Biochemist: A proline at the start of an early helix marks this site on the target, a DUF4262 domain-containing protein from Streptomyces. The binder is a 75-residue minibinder.

Target: MKNDPVDPRAEAARIVKQFGHAVVCLPDSQGRHLAYTVGLSDRPGRGHELALTGQLSQTAGIVLNGTIDELILDGLVPSEDLVLTILSRLPVRFRRVDTSRFEVTHRSGRRPAVWQVLLPDANGSYPGDPSYQVAFIQPLL

Starting binder: MKKKKYRFKFYKVVERENEDGESEFVPLELLAEVVLDEDDANELMDIFGFEEGAVLMSPFGDMTYIQAEEIEEEE

Modelled complex:
Amino acid sequence: MKNDPVDPRAEAARIVKQFGHAVVCLPDSQGRHLAYTVGLSDRPGRGHELALTGQLSQTAGIVLNGTIDELILDGLVPSEDLVLTILSRLPVRFRRVDTSRFEVTHRSGRRPAVWQVLLPDANGSYPGDPSYQVAFIQPLL
Amino acid sequence: MKKKKYRFKFYKVVERENEDGESEFVPLELLAEVVLDEDDANELMDIFGFEEGAVLMSPFGDMTYIQAEEIEEEE
Repeated sequence: MKNDPVDPRAEAARIVKQFGHAVVCLPDSQGRHLAYTVGLSDRPGRGHELALTGQLSQTAGIVLNGTIDELILDGLVPSEDLVLTILSRLPVRFRRVDTSRFEVTHRSGRRPAVWQVLLPDANGSYPGDPSYQVAFIQPLL
Repeated sequence: MKKKKYRFKFYKVVERENEDGESEFVPLELLAEVVLDEDDANELMDIFGFEEGAVLMSPFGDMTYIQAEEIEEEE
């Protein structure tokens, strides 16, 4: 029996093959904390990936997976008008991302639409709203 | 003449809160290690969008930390 060489692309592909998608988390010393999905866009009826900023890796995974679960359960796709309650109580919104500067190549070679999941601050405001609390760091992509 | 090389280490990790109240990744197990030349390493880091490291997470929360380390070229 031979040990296969480890290849990070193959590891992501293995998770996607086994579970339907993977989450990649990029810790950022400047507080960005970018996380995004891979492989979701290849699932029937999806055609998109999701992204999130401002959350630590475990929390980002919980939010992104909770968003995916709710979108699938409700038969929805992201849109700028959609407010989706995930995890039983967290209303998230979606923002279309311009991926020209932040391209993640899925092994399929397609460039799917990417939607940033937006979380509310303590007062229920979202990034881009005039009242959004800047202490809740959530950079727009 | 020689190109830079990078060591990639793959750790099974958990995320814990440190003494300062900040989250950090705690390595539980080194799963694998590979050395790539500069061209291969840069392509891989560009694909994932990182310079030093990234976490791959399954839908069930299993985390693998991929750490890239430039190996200094001597002689």

Structural biologist: That proline is the target's Pro8, and the site also takes in the strand around Val24 and the helix beginning at Ser57. Every structure and binding effect here is a computed estimate, presumably sensible but not measured.

Biochemist: The first step makes the binder replacements Leu44→Phe/Ser58→Tyr/Pro59→Trp. Leu44 rests on target Pro8, Ser58 on target Phe19, and Pro59 on target Phe19 and His21. What happens?

Structural biologist: The variant underperforms in silico, with no reliable placement on the target. The aromatic rings may crowd the interface, but none can be singled out.

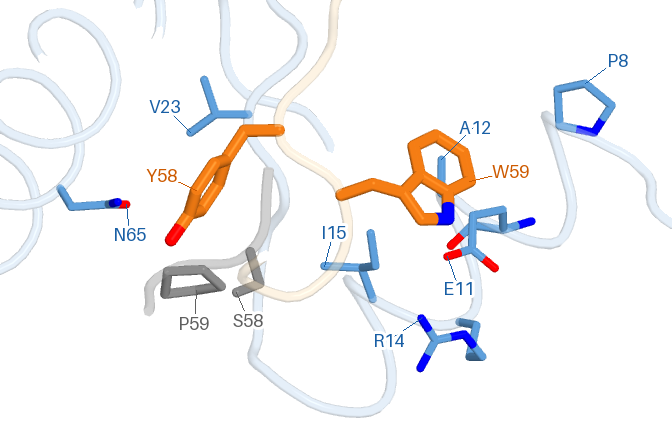
Pro59→Trp and Ser58→Tyr are overlaid on the earlier pose near target Ile15, Val23 and Asn65, with old side chains gray, new ones orange and target residues blue. Each close-up shows one of several predicted models, with close polar atoms joined by dashes; the discussion ignores those that don't recur across predictions.

Biochemist: What about Glu15→Asp? The glutamate, on the binder's first strand, lies against target Leu56 and Ser57 and hydrogen-bonds to the backbone of target Gln58.

Structural biologist: It is predicted to be damaging, and the docking becomes uncertain. Aspartate keeps the charge but is a carbon shorter, so it probably cannot reach that backbone.

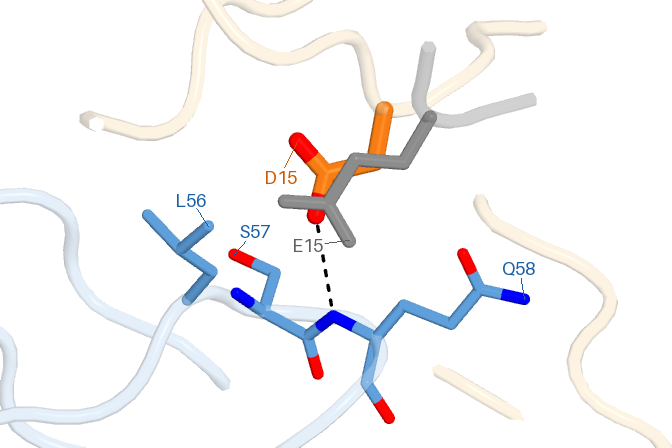
Glu15→Asp is shown with target Leu56, Ser57 and Gln58.

Biochemist: Next is Phe48→Leu/Val55→Gln/Pro59→Asp. Phe48 touches target Pro8, Arg9, Ala12 and Val24, Val55 pairs its backbone with target Cys25, and Pro59 meets target Phe19 and His21.

Structural biologist: This is predicted to bind more weakly, and no trustworthy pose emerges. Glutamine might unsettle the paired strand, or aspartate the adjoining loop.

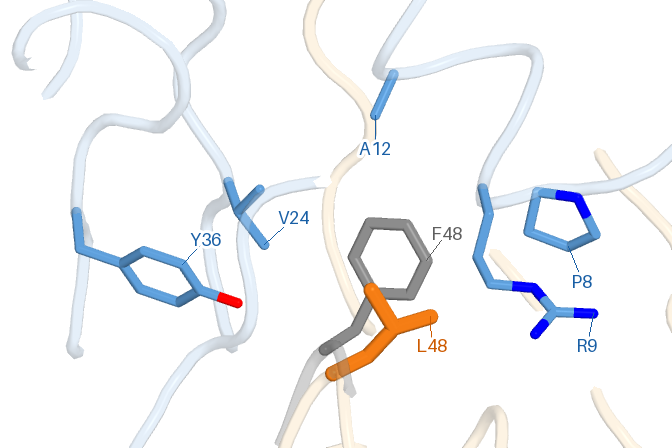
Phe48→Leu is overlaid on the earlier pose beside target Pro8, Arg9, Ala12 and Val24.

Biochemist: And Phe25→Tyr/Val34→Thr/Phe60→Lys? Phe25 sits against target Pro27 and Ser57, Val34 grazes target Val6, and Phe60 leans on target Phe19.

Structural biologist: It outperforms the start by a wide margin in silico and becomes the current lead. Tyr25 keeps the ring's contacts and adds a hydrogen bond to target Ser57, while Thr34 and Lys60 keep their predecessors' partners. Binder Met63 also settles against target Ser57 and Gln58. The hydroxyl is an appealing explanation, though the gain belongs to the set.

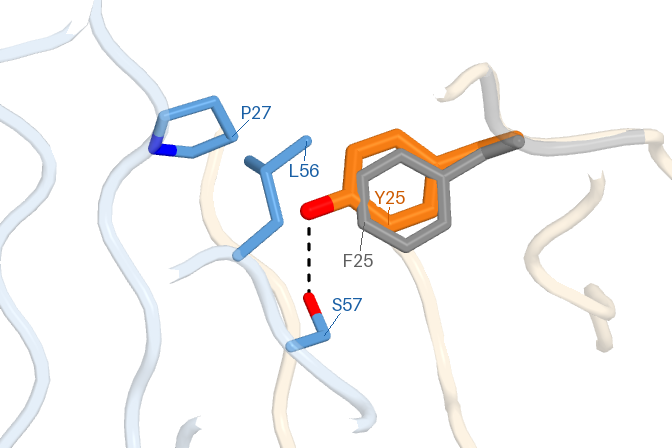
Phe25→Tyr is shown with target Pro27, Leu56 and Ser57.

Biochemist: Then comes Leu44→Ile/Gly53→Leu/Ala54→Ser. Leu44, in the binder's helix, contacts target Pro8 and Arg9. Gly53 and Ala54, on its third strand, only skim the target between Val24 and Pro27.

Structural biologist: The combination is predicted to be very damaging. The partners hardly change, and binder Asp40 even gains a salt bridge to target Arg9, so the contacts don't explain it.

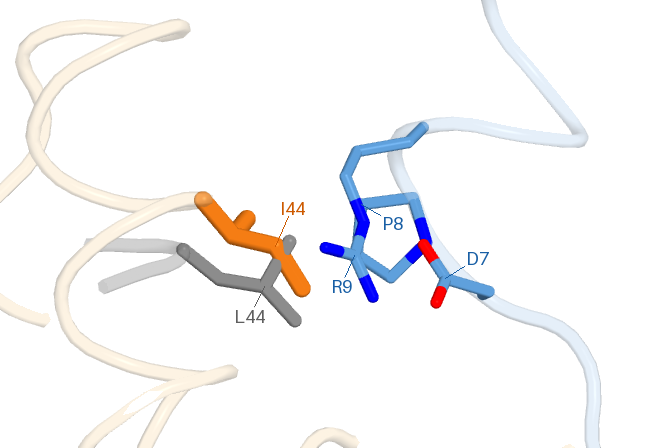
Leu44→Ile is shown with target Asp7, Pro8 and Arg9.

Biochemist: How does Glu15→Arg fare, where the glutamate hydrogen-bonds to the backbone of target Gln58?

Structural biologist: Much weaker binding is predicted. Arginine touches target Gln58 without that bond, and binder Tyr25 loses target Pro27. The start of a helix exposes backbone NH groups, which likely favor an acceptor over a positive donor.

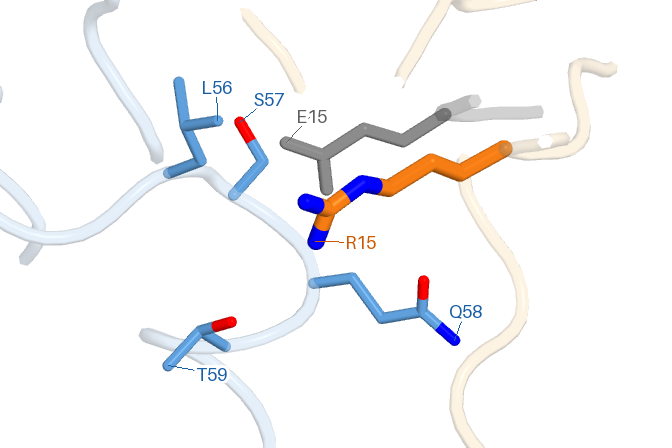
Glu15→Arg is shown with target Leu56, Ser57, Gln58 and Thr59.

Biochemist: Take Tyr25→Met, on the second strand. The tyrosine covers target Pro27 and hydrogen-bonds to target Ser57.

Structural biologist: That underperforms the current lead in silico. Methionine gives up both partners and merely brushes target Gln58. A flexible chain seems a poor substitute for a flat ring with a hydroxyl.

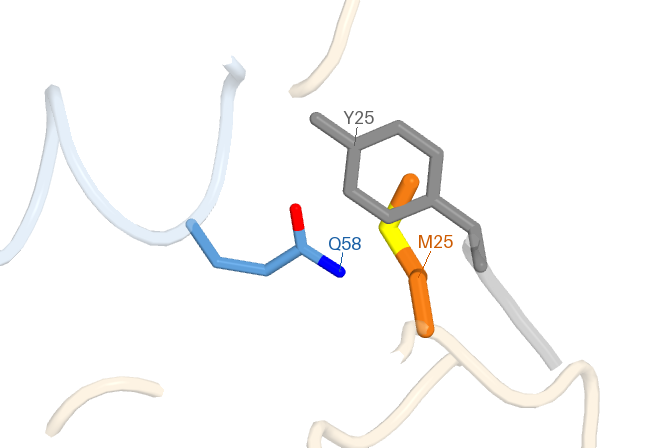
Tyr25→Met is shown near target Gln58, with the old binder overlaid on the new pose.

Biochemist: What of Leu44→Ile alone, where leucine meets target Pro8 and Arg9?

Structural biologist: It is predicted to be advantageous and is carried forward. Isoleucine keeps both partners and adds target Asp7, perhaps because its branch lies nearer the backbone. The earlier triple's loss therefore probably involves position 53 or 54.

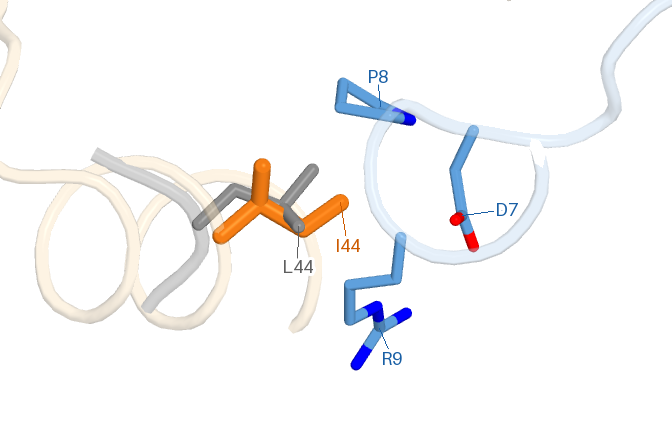
Leu44→Ile is shown beside target Asp7, Pro8 and Arg9.

Biochemist: Now Ala54→Ile. The alanine scarcely reaches target Val24, Cys25 and Leu26.

Structural biologist: This is predicted to bind more tightly, giving a new current lead. Isoleucine nestles against target Val24 and Leu26, and binder Glu22 gains a hydrogen bond to target His33. A larger, strand-favoring hydrophobe plausibly fills space that alanine or serine leaves empty.

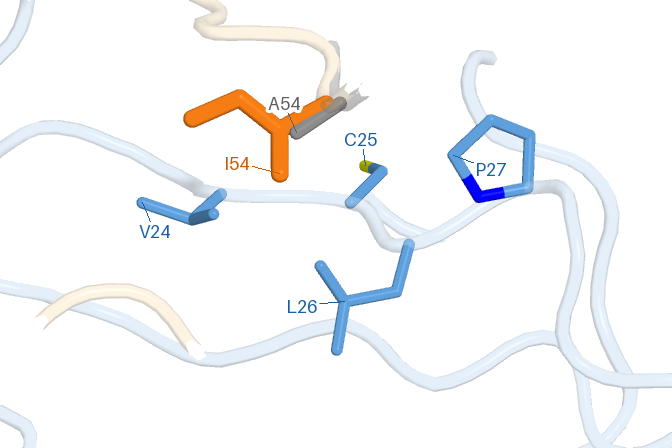
Ala54→Ile is shown with target Val24, Cys25, Leu26 and Pro27.

Biochemist: Consider Glu15→Ser/Thr34→Trp/Ser58→Val. Glu15 now bonds to the backbone of target Ser57 and Gln58, Thr34 touches target Val6, and binder Ser58 touches target Phe19.

Structural biologist: It underperforms badly in silico. Trp34 spreads over target Pro5 through Pro8, and Val58 adds target Ile15. Ser15 bonds to target Gln58 but loses target Leu56 and Ser57. Given the other replacements at 15, I suspect the serine, though it isn't isolated.

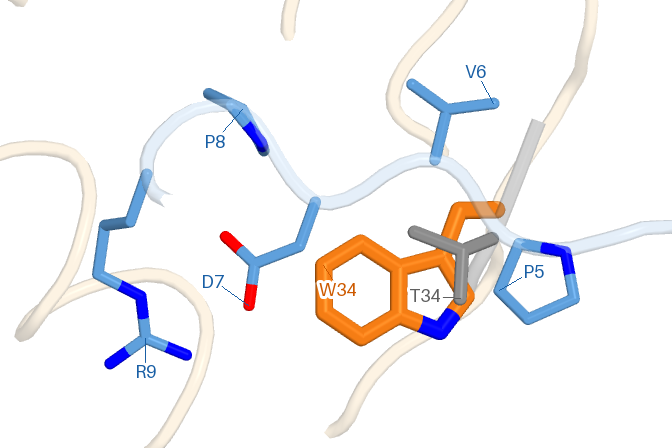
Thr34→Trp is shown with target Pro5, Val6, Asp7 and Pro8.

Biochemist: And Glu33→Gln/Leu36→Tyr/Leu56→Arg? Glu33 has no consistent partner, Leu36 grazes target Asp7, and binder Leu56 sits against target Glu11, Ala12 and Val24.

Structural biologist: The set is predicted to be severely damaging, and the binder's position cannot be modelled with confidence. Forcing arginine's charge against target Ala12 and Val24 is a plausible cause.

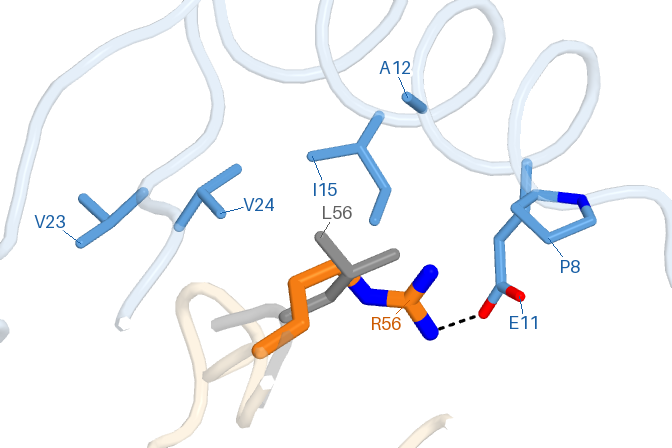
Leu56→Arg is shown with target Glu11, Ala12, Ile15 and Val24.

Biochemist: What about Met45→Lys, at a helix position with no lasting target contact?

Structural biologist: It is predicted to be tolerated, without a gain, so the current lead stays. Lysine finds no steady partner either, which probably explains the indifference.

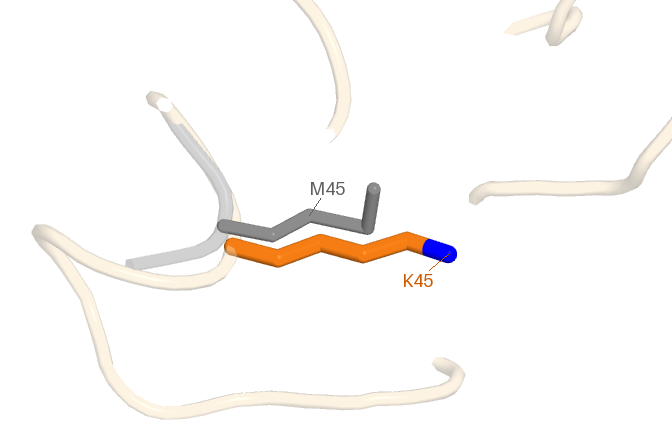
Met45→Lys is shown with no target residue close enough to draw.

Biochemist: Thr34→Val restores the starting residue, where threonine touches target Val6. Does it matter?

Structural biologist: Predicted binding is about the same, and Thr34 stays. The similarly shaped valine makes the same contact, suggesting that positions 25 and 60 account for the earlier triple's gain.

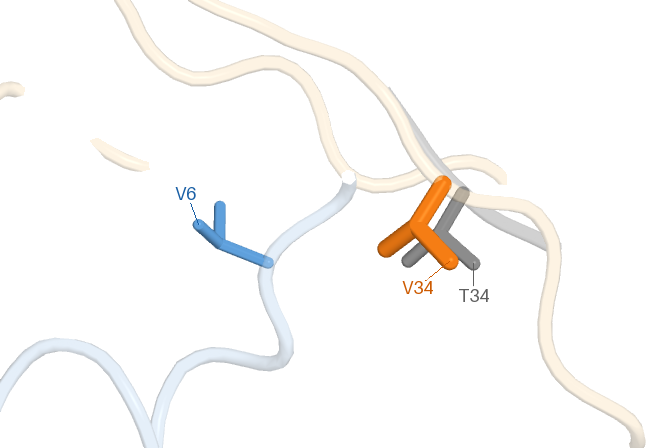
Thr34→Val is shown with target Val6.

Biochemist: Next, Leu56→Trp, where the binder's leucine fits against target Glu11, Ala12 and Val24.

Structural biologist: The variant is predicted to bind far more weakly. Tryptophan keeps target Ala12 and Val24 but loses Glu11, and binder Phe10 and Ile44 come away from target Asp7. The space between the target's helix and strand seems too tight for an indole.

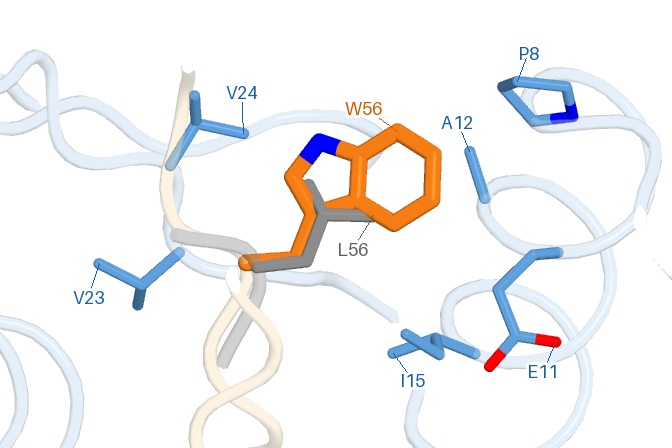
Leu56→Trp is shown with target Glu11, Ala12, Ile15 and Val24.

Biochemist: How about Gly53→Ile/Ser58→Asn? Gly53 only skims target Pro27 and Asp28, and binder Ser58 lies against target Phe19.

Structural biologist: The pair outperforms the current lead in silico and replaces it. Ile53 and neighboring Val55 now rest on target Pro27, while Asn58 stays with target Phe19. Covering the proline may help, but neither replacement is tested alone.

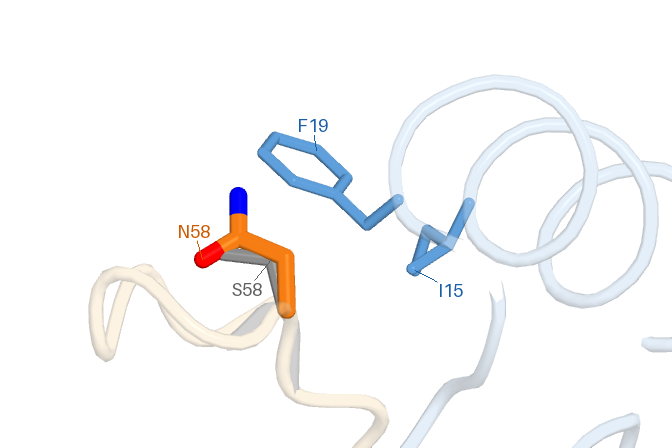
Ser58→Asn is shown with target Ile15 and Phe19.

Biochemist: Then Leu36→Tyr by itself, where leucine lightly touches target Asp7?

Structural biologist: It is predicted to be neutral and isn't kept. Tyrosine hydrogen-bonds to the backbone of target Val6, but binder Ile44 loses target Asp7, possibly an even trade. That strengthens the suspicion of Arg56 in the earlier triple.

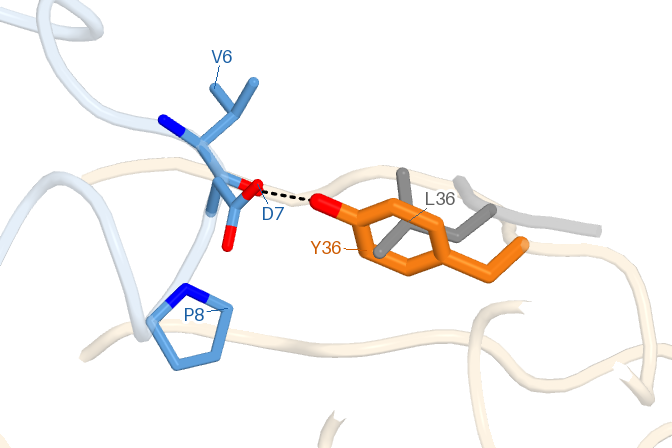
Leu36→Tyr is shown with target Val6, Asp7 and Pro8.

Biochemist: Take Met57→Phe/Ile66→Leu. Met57 pairs its backbone with target Val23 and lays its side chain against target Ser57 and Gly61. Ile66 touches target Pro8.

Structural biologist: Together they are predicted to be highly damaging. The backbone pairing survives and Leu66 still meets target Pro8, but Phe57 shifts to target Val23, Gln58 and Gly61, and binder Met63 loses target Ser57 and Gln58. The rigid ring may displace its neighbor, though Leu66 could contribute.

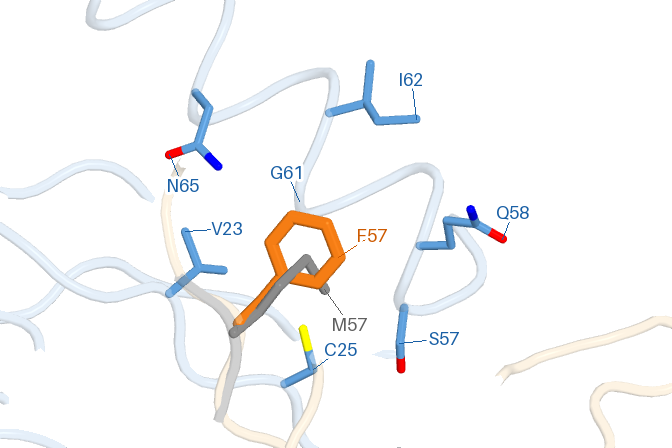
Met57→Phe is shown with target Val23, Ser57, Gln58 and Gly61.

Biochemist: What does Phe48→Leu do alone? The ring contacts target Pro8, Arg9, Ala12 and Val24, and its backbone bonds to target Tyr36.

Structural biologist: It is predicted to be tolerated, leaving the current lead unchanged. Leucine retains only target Pro8 and the backbone bond, but binder Phe50 now reaches that proline and may compensate. The earlier loss with Leu48 more likely involves Gln55 or Asp59, although the background differs.

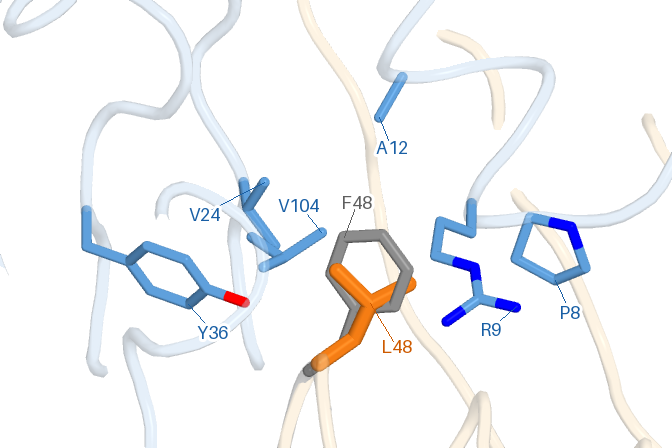
Phe48→Leu is shown with target Pro8, Arg9, Ala12, Val24 and Tyr36.

Biochemist: And Glu15→Asp/Leu56→Pro/Asn58→Gln? Glu15 holds the backbone of target Ser57 and Gln58, binder Leu56 meets target Glu11, Ala12 and Val24, and Asn58 meets target Phe19.

Structural biologist: It underperforms heavily in silico, with no dependable pose. Asp15 is already unfavorable alone, and proline probably distorts the strand that pairs with the target. The effect of binder Gln58 can't be separated.

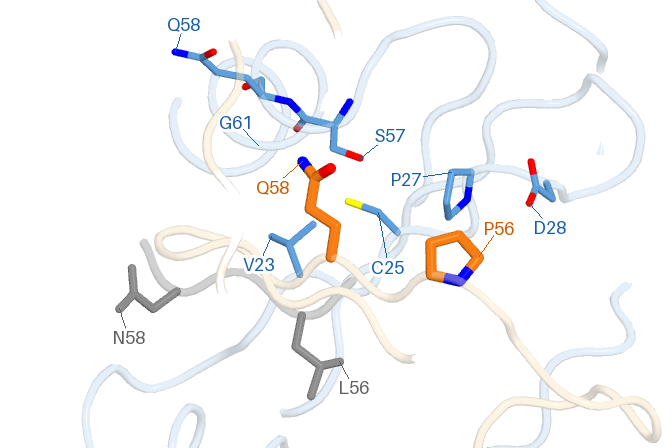
Leu56→Pro and Asn58→Gln are overlaid on the earlier pose near target Val23, Cys25, Ser57 and Gln58.

Biochemist: Which design is best overall?

Structural biologist: The one carrying Phe25→Tyr/Val34→Thr/Leu44→Ile/Gly53→Ile/Ala54→Ile/Ser58→Asn/Phe60→Lys. It is predicted to bind far more tightly than the start, with a confidently modelled interface.

Final binder: MKKKKYRFKFYKVVERENEDGESEYVPLELLAETVLDEDDANEIMDIFGFEEIIVLMNPKGDMTYIQAEEIEEEE

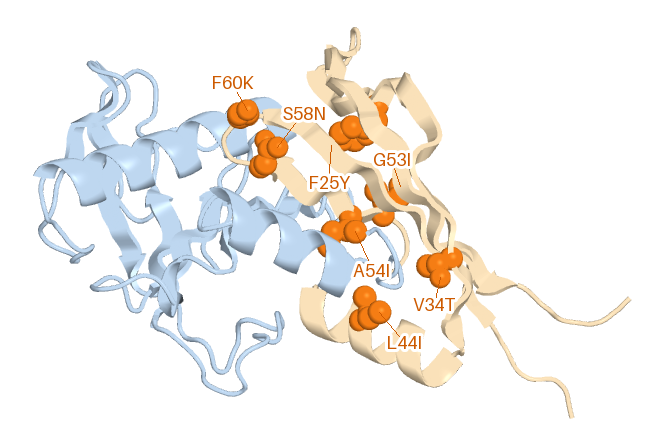
The final complex shows the target in pale blue, the binder in pale orange and the side chains that differ from the start as orange spheres.

Biochemist: So what does this target want from a binder?

Structural biologist: The predictions favor a strand that pairs with the target's own, through the backbones of binder Val55 and Met57 against target Cys25 and Val23. Along it they favor isoleucine at 54 for target Val24 and Leu26, and leucine at 56 between target Ala12 and Val24. Ile53 with Asn58, and methionine at 57, are supported less directly.

Around target Ser57, they favor glutamate at binder position 15, long enough to accept backbone hydrogen bonds, and a ring at 25, probably best as tyrosine. At target Pro8, they favor isoleucine at binder position 44, with either phenylalanine or leucine at 48. Binder positions 34, 36 and 45 show some latitude.

They disfavor shortening Glu15 or reversing its charge, replacing the ring at 25 with methionine, and putting tryptophan at 56. Arginine or proline at 56 and phenylalanine at 57 also look risky, though these appear only alongside other replacements.